User: The target is serine acetyltransferase from Bacillota, possibly a single domain of it: MKYDNKFKLFFKMLFRKHLIKKYNCSIGISAKVGNGLSTPHCFSIVIGKGVILGNNCTVFHNVTLGQNKDKYPIIGNNVIIYSGAKIIGNVRVGDNAIIGANAVVTKNVPKNAIVGGVPAKIIKYRGDKDGFY

The starting binder is a nanobody: QVKLEESGGGLVQAGRSLRLSCAASEHLDRFYKVGWFRQAPGKERESVAVIDVPLNRTSYADSVKGRFTISRDNAKKTLYLQMNSLKPEDTAVYYCAAESPLGSFKTSWGQGTQVTVSS

Modelled complex:
Amino acid sequence: MKYDNKFKLFFKMLFRKHLIKKYNCSIGISAKVGNGLSTPHCFSIVIGKGVILGNNCTVFHNVTLGQNKDKYPIIGNNVIIYSGAKIIGNVRVGDNAIIGANAVVTKNVPKNAIVGGVPAKIIKYRGDKDGFY
Amino acid sequence: QVKLEESGGGLVQAGRSLRLSCAASEHLDRFYKVGWFRQAPGKERESVAVIDVPLNRTSYADSVKGRFTISRDNAKKTLYLQMNSLKPEDTAVYYCAAESPLGSFKTSWGQGTQVTVSS
């Protein structure tokens, strides 16, 4: 994919500039974003260049997926990241996890976990039947 | 603070229908989950119908499947519960609830509306 990478890089740079100008969103050129990303409010989203984001994720506004000491988050599939959340550094977020609004995530999040707060902590886990609590 | 206000309750004969409404002070898209709960005298509060907002997926208590339908109108900030083929065992105070994705995922509750189903 050597020549394809050069061609794809040029279009990624154009697309990135379009996102910044029109939506105030930044996705790093070398970030790996899976299929089916949903951004219900595409405003002030920053996804760093080394981030891996799986399939069918939902990322709300004001979210930062950022580096710490050149290490970037690895986000699984079907993850929901609520508004204002910051996921920073060498962090793995498991499949189906939910990151609460304004949470600051600096440690790994297990699959199916719901986390919140600063620093983020496990509040509960997703289940098959939903009562709220 | 999120405010939730239920309406539409009352006395109704078995086999008839009611529609409950819940007016919210915020757009429903901002919540993790919204739903209806009920509490009969002497019983614990139980889940009736819930929407997982991000997934747009509904779930129902077994006792109401096929009879009750939860829906929402995001523009009107209103959650609905259509209750068909009502039975005396549906008699309860019905509560609207919304779970915020902020902090510890706290749930806000409405004041409740009484539904009484007579034979």

Where do they meet?

Reply: Every structure and outcome here is computed, with each verdict coming from a structure prediction model's interface score rather than an experiment. Numbering runs sequentially along each chain.

The target offers a largely nonpolar surface including Ile80, Tyr82, Ile98, Ala101, Ile114 and Ile123, along with charged Lys124, Arg126 and Asp130, and Phe132 near the chain's end. The binder reaches these through all three CDR loops and part of its framework. This starting design is the first reference, and any variant that outranks the reference replaces it.

User: What does mutating the binder's leucine 102 to phenylalanine do?

Reply: It ranks about the same, so the reference stays. This CDR3 position rests against target Ala101 with either side chain, and the ring finds no new partner.

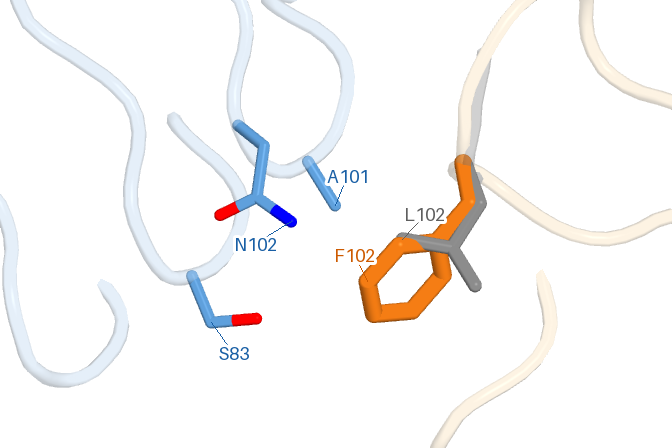
Leucine 102 to phenylalanine, with the old side chain gray, the new one orange, and target Ser83, Ala101 and Asn102 blue. The close-ups each come from a single predicted structure, whose polar contacts are dashed; only those that persist from model to model count as bonds in the text.

User: And phenylalanine 105 to asparagine?

Reply: That ranks far worse and is dropped. In CDR3, Phe105 lies against target Ile98, Gly100, Ile114 and Ile123. With asparagine, the binder cannot be placed reliably, probably because a small polar amide covers those isoleucines poorly.

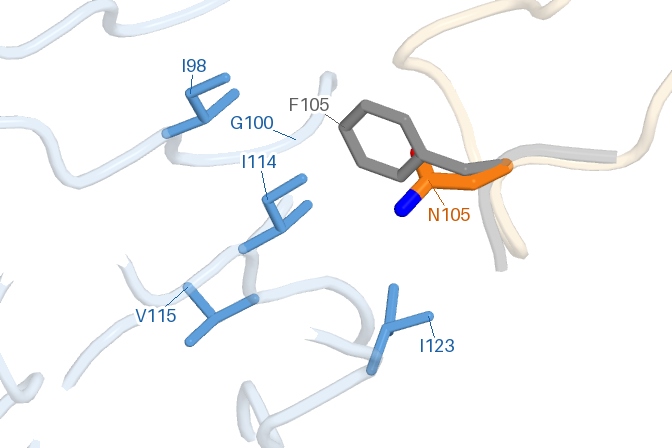
Phenylalanine 105 to asparagine, overlaid on the earlier pose, with target Ile98, Gly100, Ile114 and Ile123.

User: How about lysine 33 to arginine?

Reply: It ranks better and becomes the reference. Like lysine, this CDR1 arginine forms a salt bridge with target Asp130 and touches Phe132, though it also approaches the target's positive Lys124. Its flat guanidinium group may suit the carboxylate and ring better, but the contacts alone do not explain the gain.

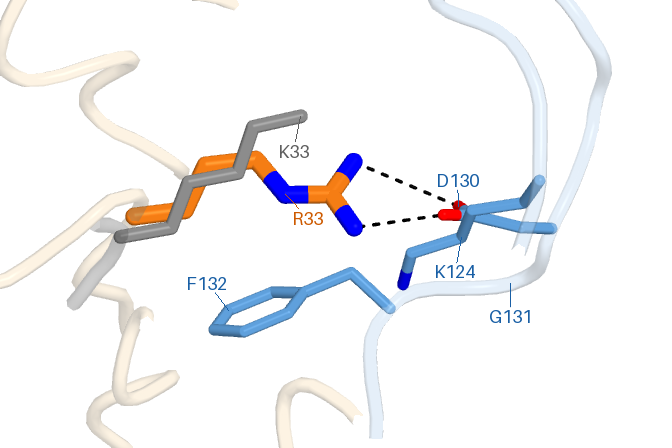
Lysine 33 to arginine, with target Lys124, Asp130 and Phe132.

User: What happens with glutamate 99 to leucine?

Reply: The mutation is inferior by the score, so glutamate stays. In CDR3, Glu99 pairs with target Lys124 and touches Phe132. Leucine keeps the Phe132 contact and adds target Tyr133, while binder Tyr32 gains contacts, including a hydrogen bond to target Arg126. These apparently cannot repay the lost salt bridge.

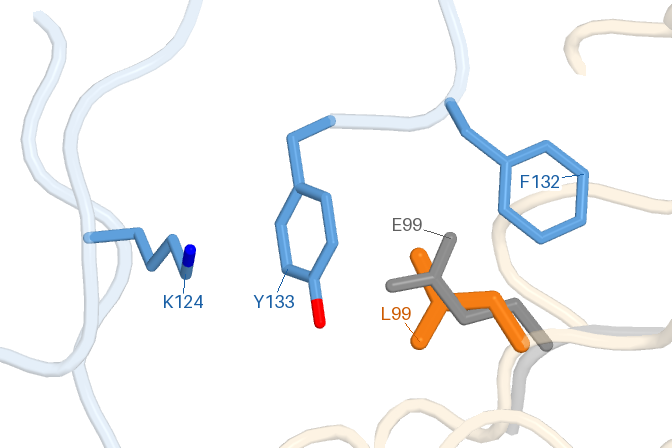
Glutamate 99 to leucine, with target Lys124, Phe132 and Tyr133.

User: And alanine 97 to methionine?

Reply: This step ranks worse and is not kept. Ala97 in CDR3 sits against target Phe132, whereas methionine makes no consistent contact. Binder Phe37, Glu99 and Thr107 also lose that ring while Ser59 picks it up, suggesting that the longer side chain displaces Phe132 from its pocket.

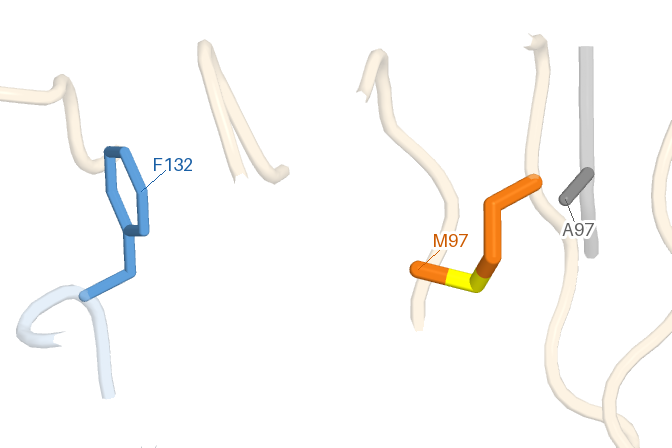
Alanine 97 to methionine, with target Phe132.

User: What about phenylalanine 105 to leucine?

Reply: By the score it is far inferior, and the reference holds. The ring's contacts with the target's isoleucines give way to an uncertain binding arrangement. Since leucine is also hydrophobic, the ring's size or flatness probably matters.

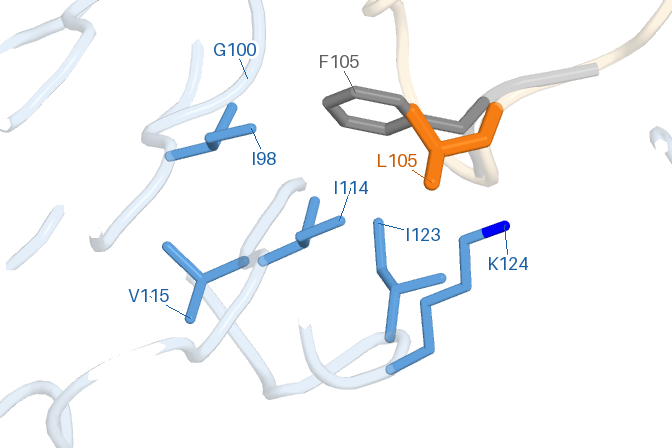
Phenylalanine 105 to leucine, with target Ile98, Gly100, Ile114 and Ile123.

User: And phenylalanine 105 to glycine?

Reply: It ranks far worse too, so Phe105 remains. Glycine has no side chain to cover that nonpolar patch, which likely explains why no dependable complex is predicted.

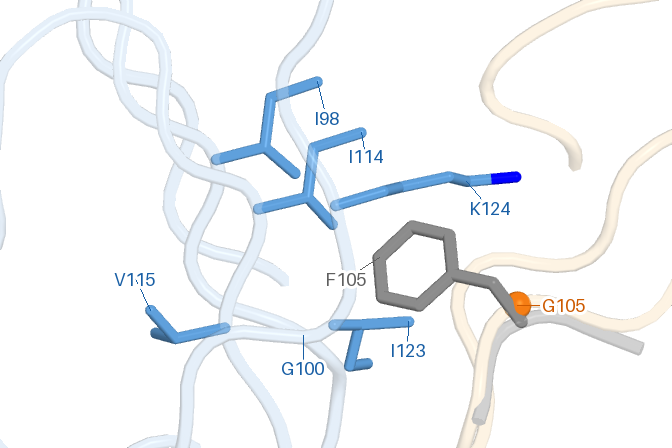
Phenylalanine 105 to glycine, with target Ile98, Gly100, Ile114 and Ile123.

User: What does leucine 55 to aspartate do?

Reply: The ranking is essentially unchanged, and leucine stays. Leu55 in CDR2 only grazes target Arg126. Aspartate could in principle pair with that arginine, but it forms no lasting target contact.

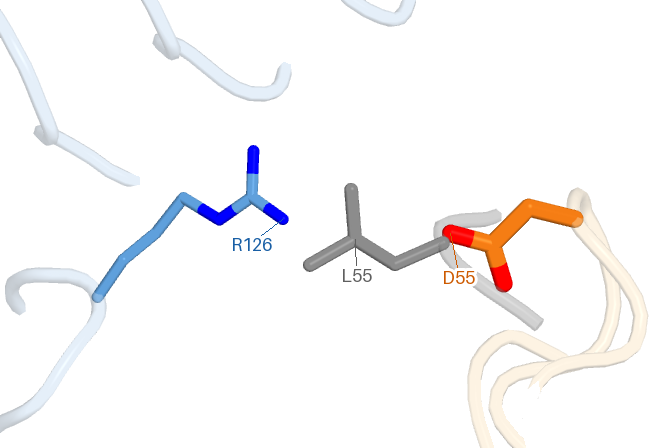
Leucine 55 to aspartate, with target Arg126.

User: And leucine 102 to isoleucine?

Reply: It comes out about level and is not adopted. The contact with target Ala101 becomes marginal at no evident cost, suggesting that it contributes little.

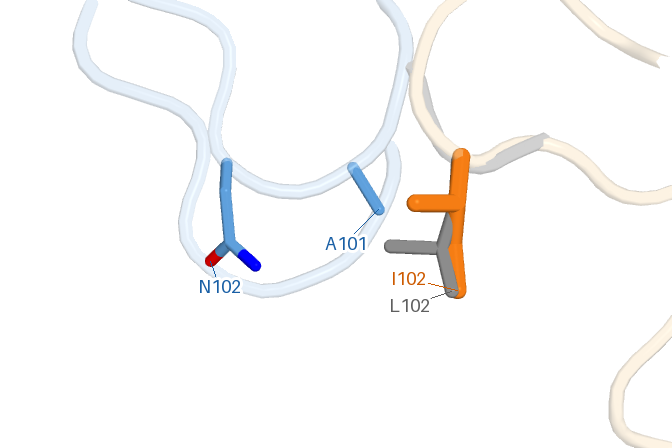
Leucine 102 to isoleucine, with target Ala101 and Asn102.

User: How does arginine 33 to phenylalanine fare?

Reply: It ranks far worse, so arginine is retained. Arg33 engages target Asp130 and Phe132, while the variant has no trustworthy placement. An uncharged ring cannot form the salt bridge, a plausible cause.

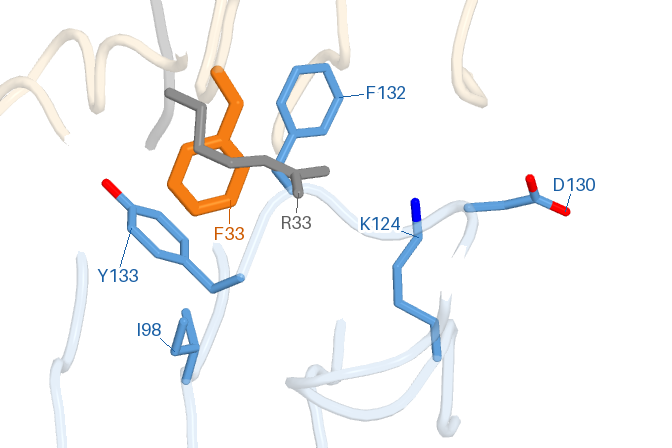
Arginine 33 to phenylalanine, with target Lys124, Asp130, Phe132 and Tyr133.

User: What about aspartate 52 to glutamate?

Reply: This mutation is superior by the score and joins Arg33 in the reference. Either acid at this CDR2 position forms a salt bridge with target Arg126. With glutamate, binder Leu55 settles against target Ile80, although binder Arg57 comes near the similarly charged Arg126. The longer side chain may let the loop sit more favorably while keeping the bridge.

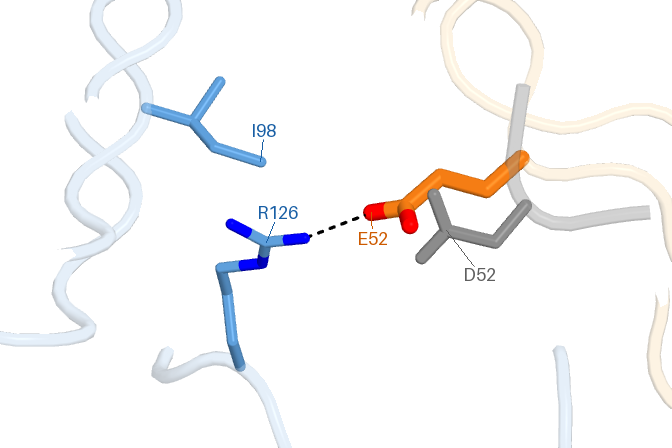
Aspartate 52 to glutamate, with target Ile98 and Arg126.

User: And threonine 107 to tyrosine?

Reply: That step ranks far worse and is discarded. Thr107 in CDR3 borders target Phe132, and with tyrosine the prediction finds no convincing docking. The large ring may crowd the space Phe132 occupies.

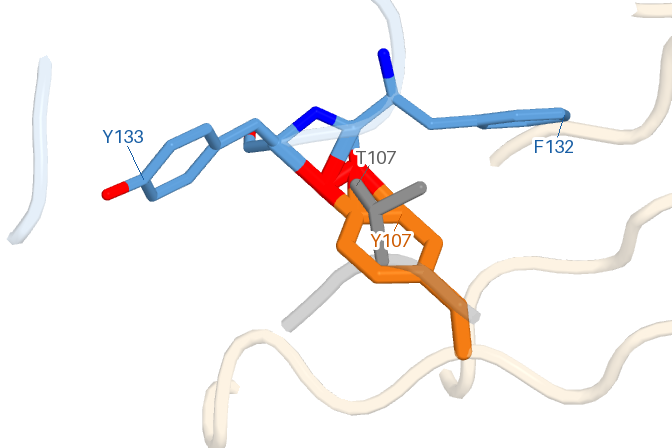
Threonine 107 to tyrosine, with target Phe132 and Tyr133.

User: What comes of serine 104 to aspartate?

Reply: It roughly ties with the reference, which stands. Ser104 in CDR3 just brushes target Ile123. Aspartate makes fuller contact there, but binder Phe105 loses its own contact with Ile123, so the effects may cancel.

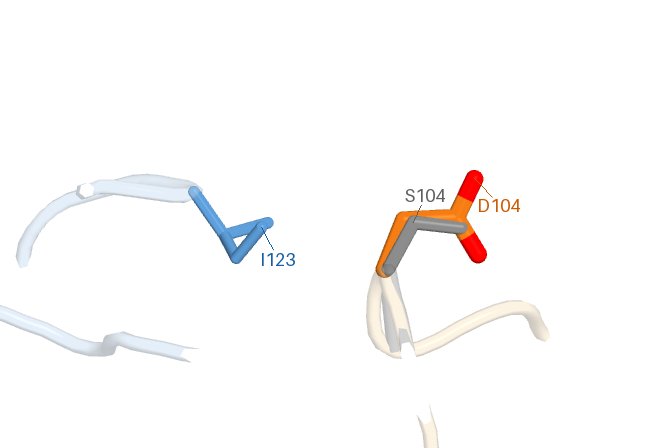
Serine 104 to aspartate, with target Ile123.

User: And tyrosine 32 to valine?

Reply: Valine is inferior by the score, so tyrosine stays. This CDR1 position trades target Ile98 for Tyr82. Binder Pro101 gains contact with target Ala101, but binder Phe105 loses target Ile123. The smaller side chain seems to leave the isoleucine patch less well covered.

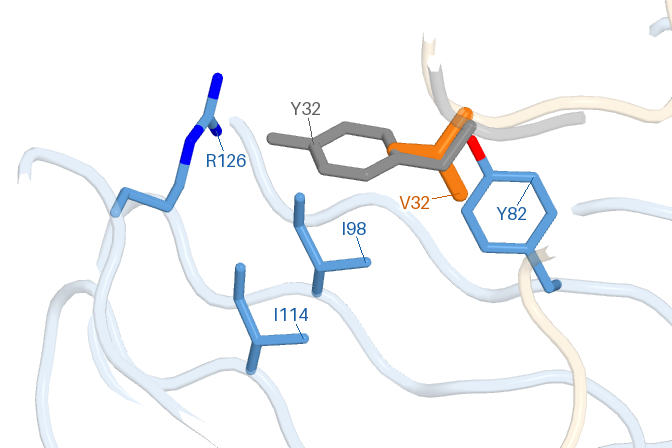
Tyrosine 32 to valine, with target Tyr82, Ile98, Ile114 and Arg126.

User: How about proline 54 to alanine?

Reply: It ranks better and is carried into the reference. Pro54 in CDR2 touches target Ile80 and Tyr82. Alanine keeps Ile80 and reaches target Phe60, while binder Tyr32 takes up the Tyr82 contact. Removing proline's rigid ring may let the loop fit this surface more closely.

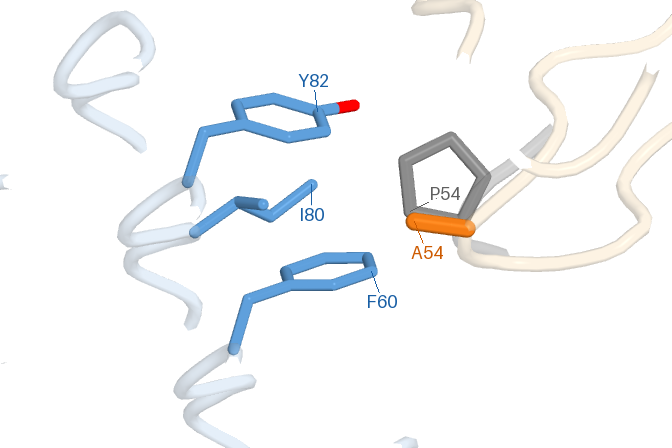
Proline 54 to alanine, with target Phe60, Ile80 and Tyr82.

User: And arginine 33 to tryptophan?

Reply: The variant is far inferior by the score and is set aside. Tryptophan meets target Tyr133 in place of Asp130 and Phe132. Binder Ala97 also loses target Phe132, and binder Tyr32 loses target Tyr82. As with phenylalanine, aromatic bulk appears to be no substitute for the salt bridge.

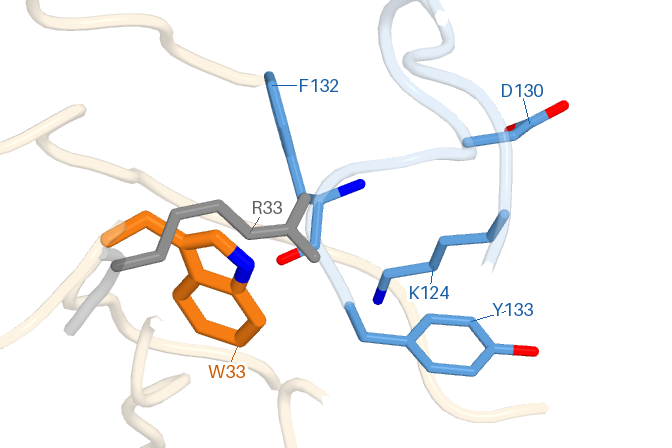
Arginine 33 to tryptophan, with target Lys124, Asp130, Phe132 and Tyr133.

User: Which design is best overall?

Reply: The one combining lysine 33 to arginine, aspartate 52 to glutamate and proline 54 to alanine. It ranks far better than the start, and its interface is predicted with confidence.

Its sequence is: QVKLEESGGGLVQAGRSLRLSCAASEHLDRFYRVGWFRQAPGKERESVAVIEVALNRTSYADSVKGRFTISRDNAKKTLYLQMNSLKPEDTAVYYCAAESPLGSFKTSWGQGTQVTVSS

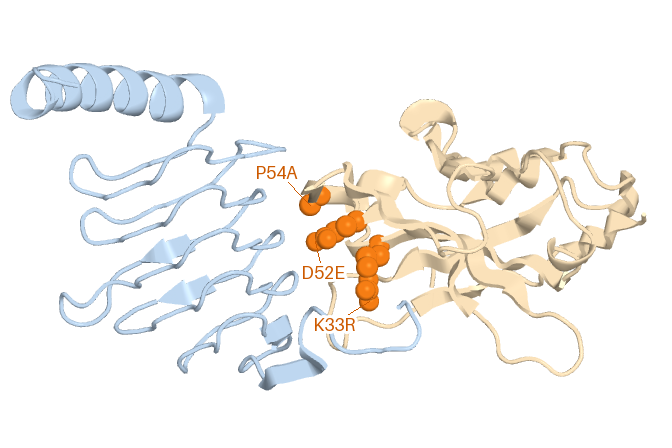
The whole final complex, with the target pale blue, the binder pale orange and the side chains that differ from the start as orange spheres.

User: What does this target want from a binder?

Reply: The predictions favor aromatic cover for the target's isoleucine patch. Binder Phe105 far outranks leucine, asparagine and glycine, and Tyr32 outranks valine.

They also favor room for target Phe132, which nestles among binder residues including Phe37, Val50, Ala97 and Thr107. Small side chains suit positions 97 and 107, and alanine is preferred to proline at 54, beside target Phe60 and Ile80.

Around these patches, the favored charges are complementary: binder Arg33 for target Asp130, Glu52 for target Arg126, and Glu99 for target Lys124. Binder positions 55, 102 and 104 tolerate the mutations tried, without benefit. For predicted binding, avoid shrinking the rings at 32 and 105, adding bulk at 97 or 107, and replacing the charges at 33 or 99 with hydrophobic side chains.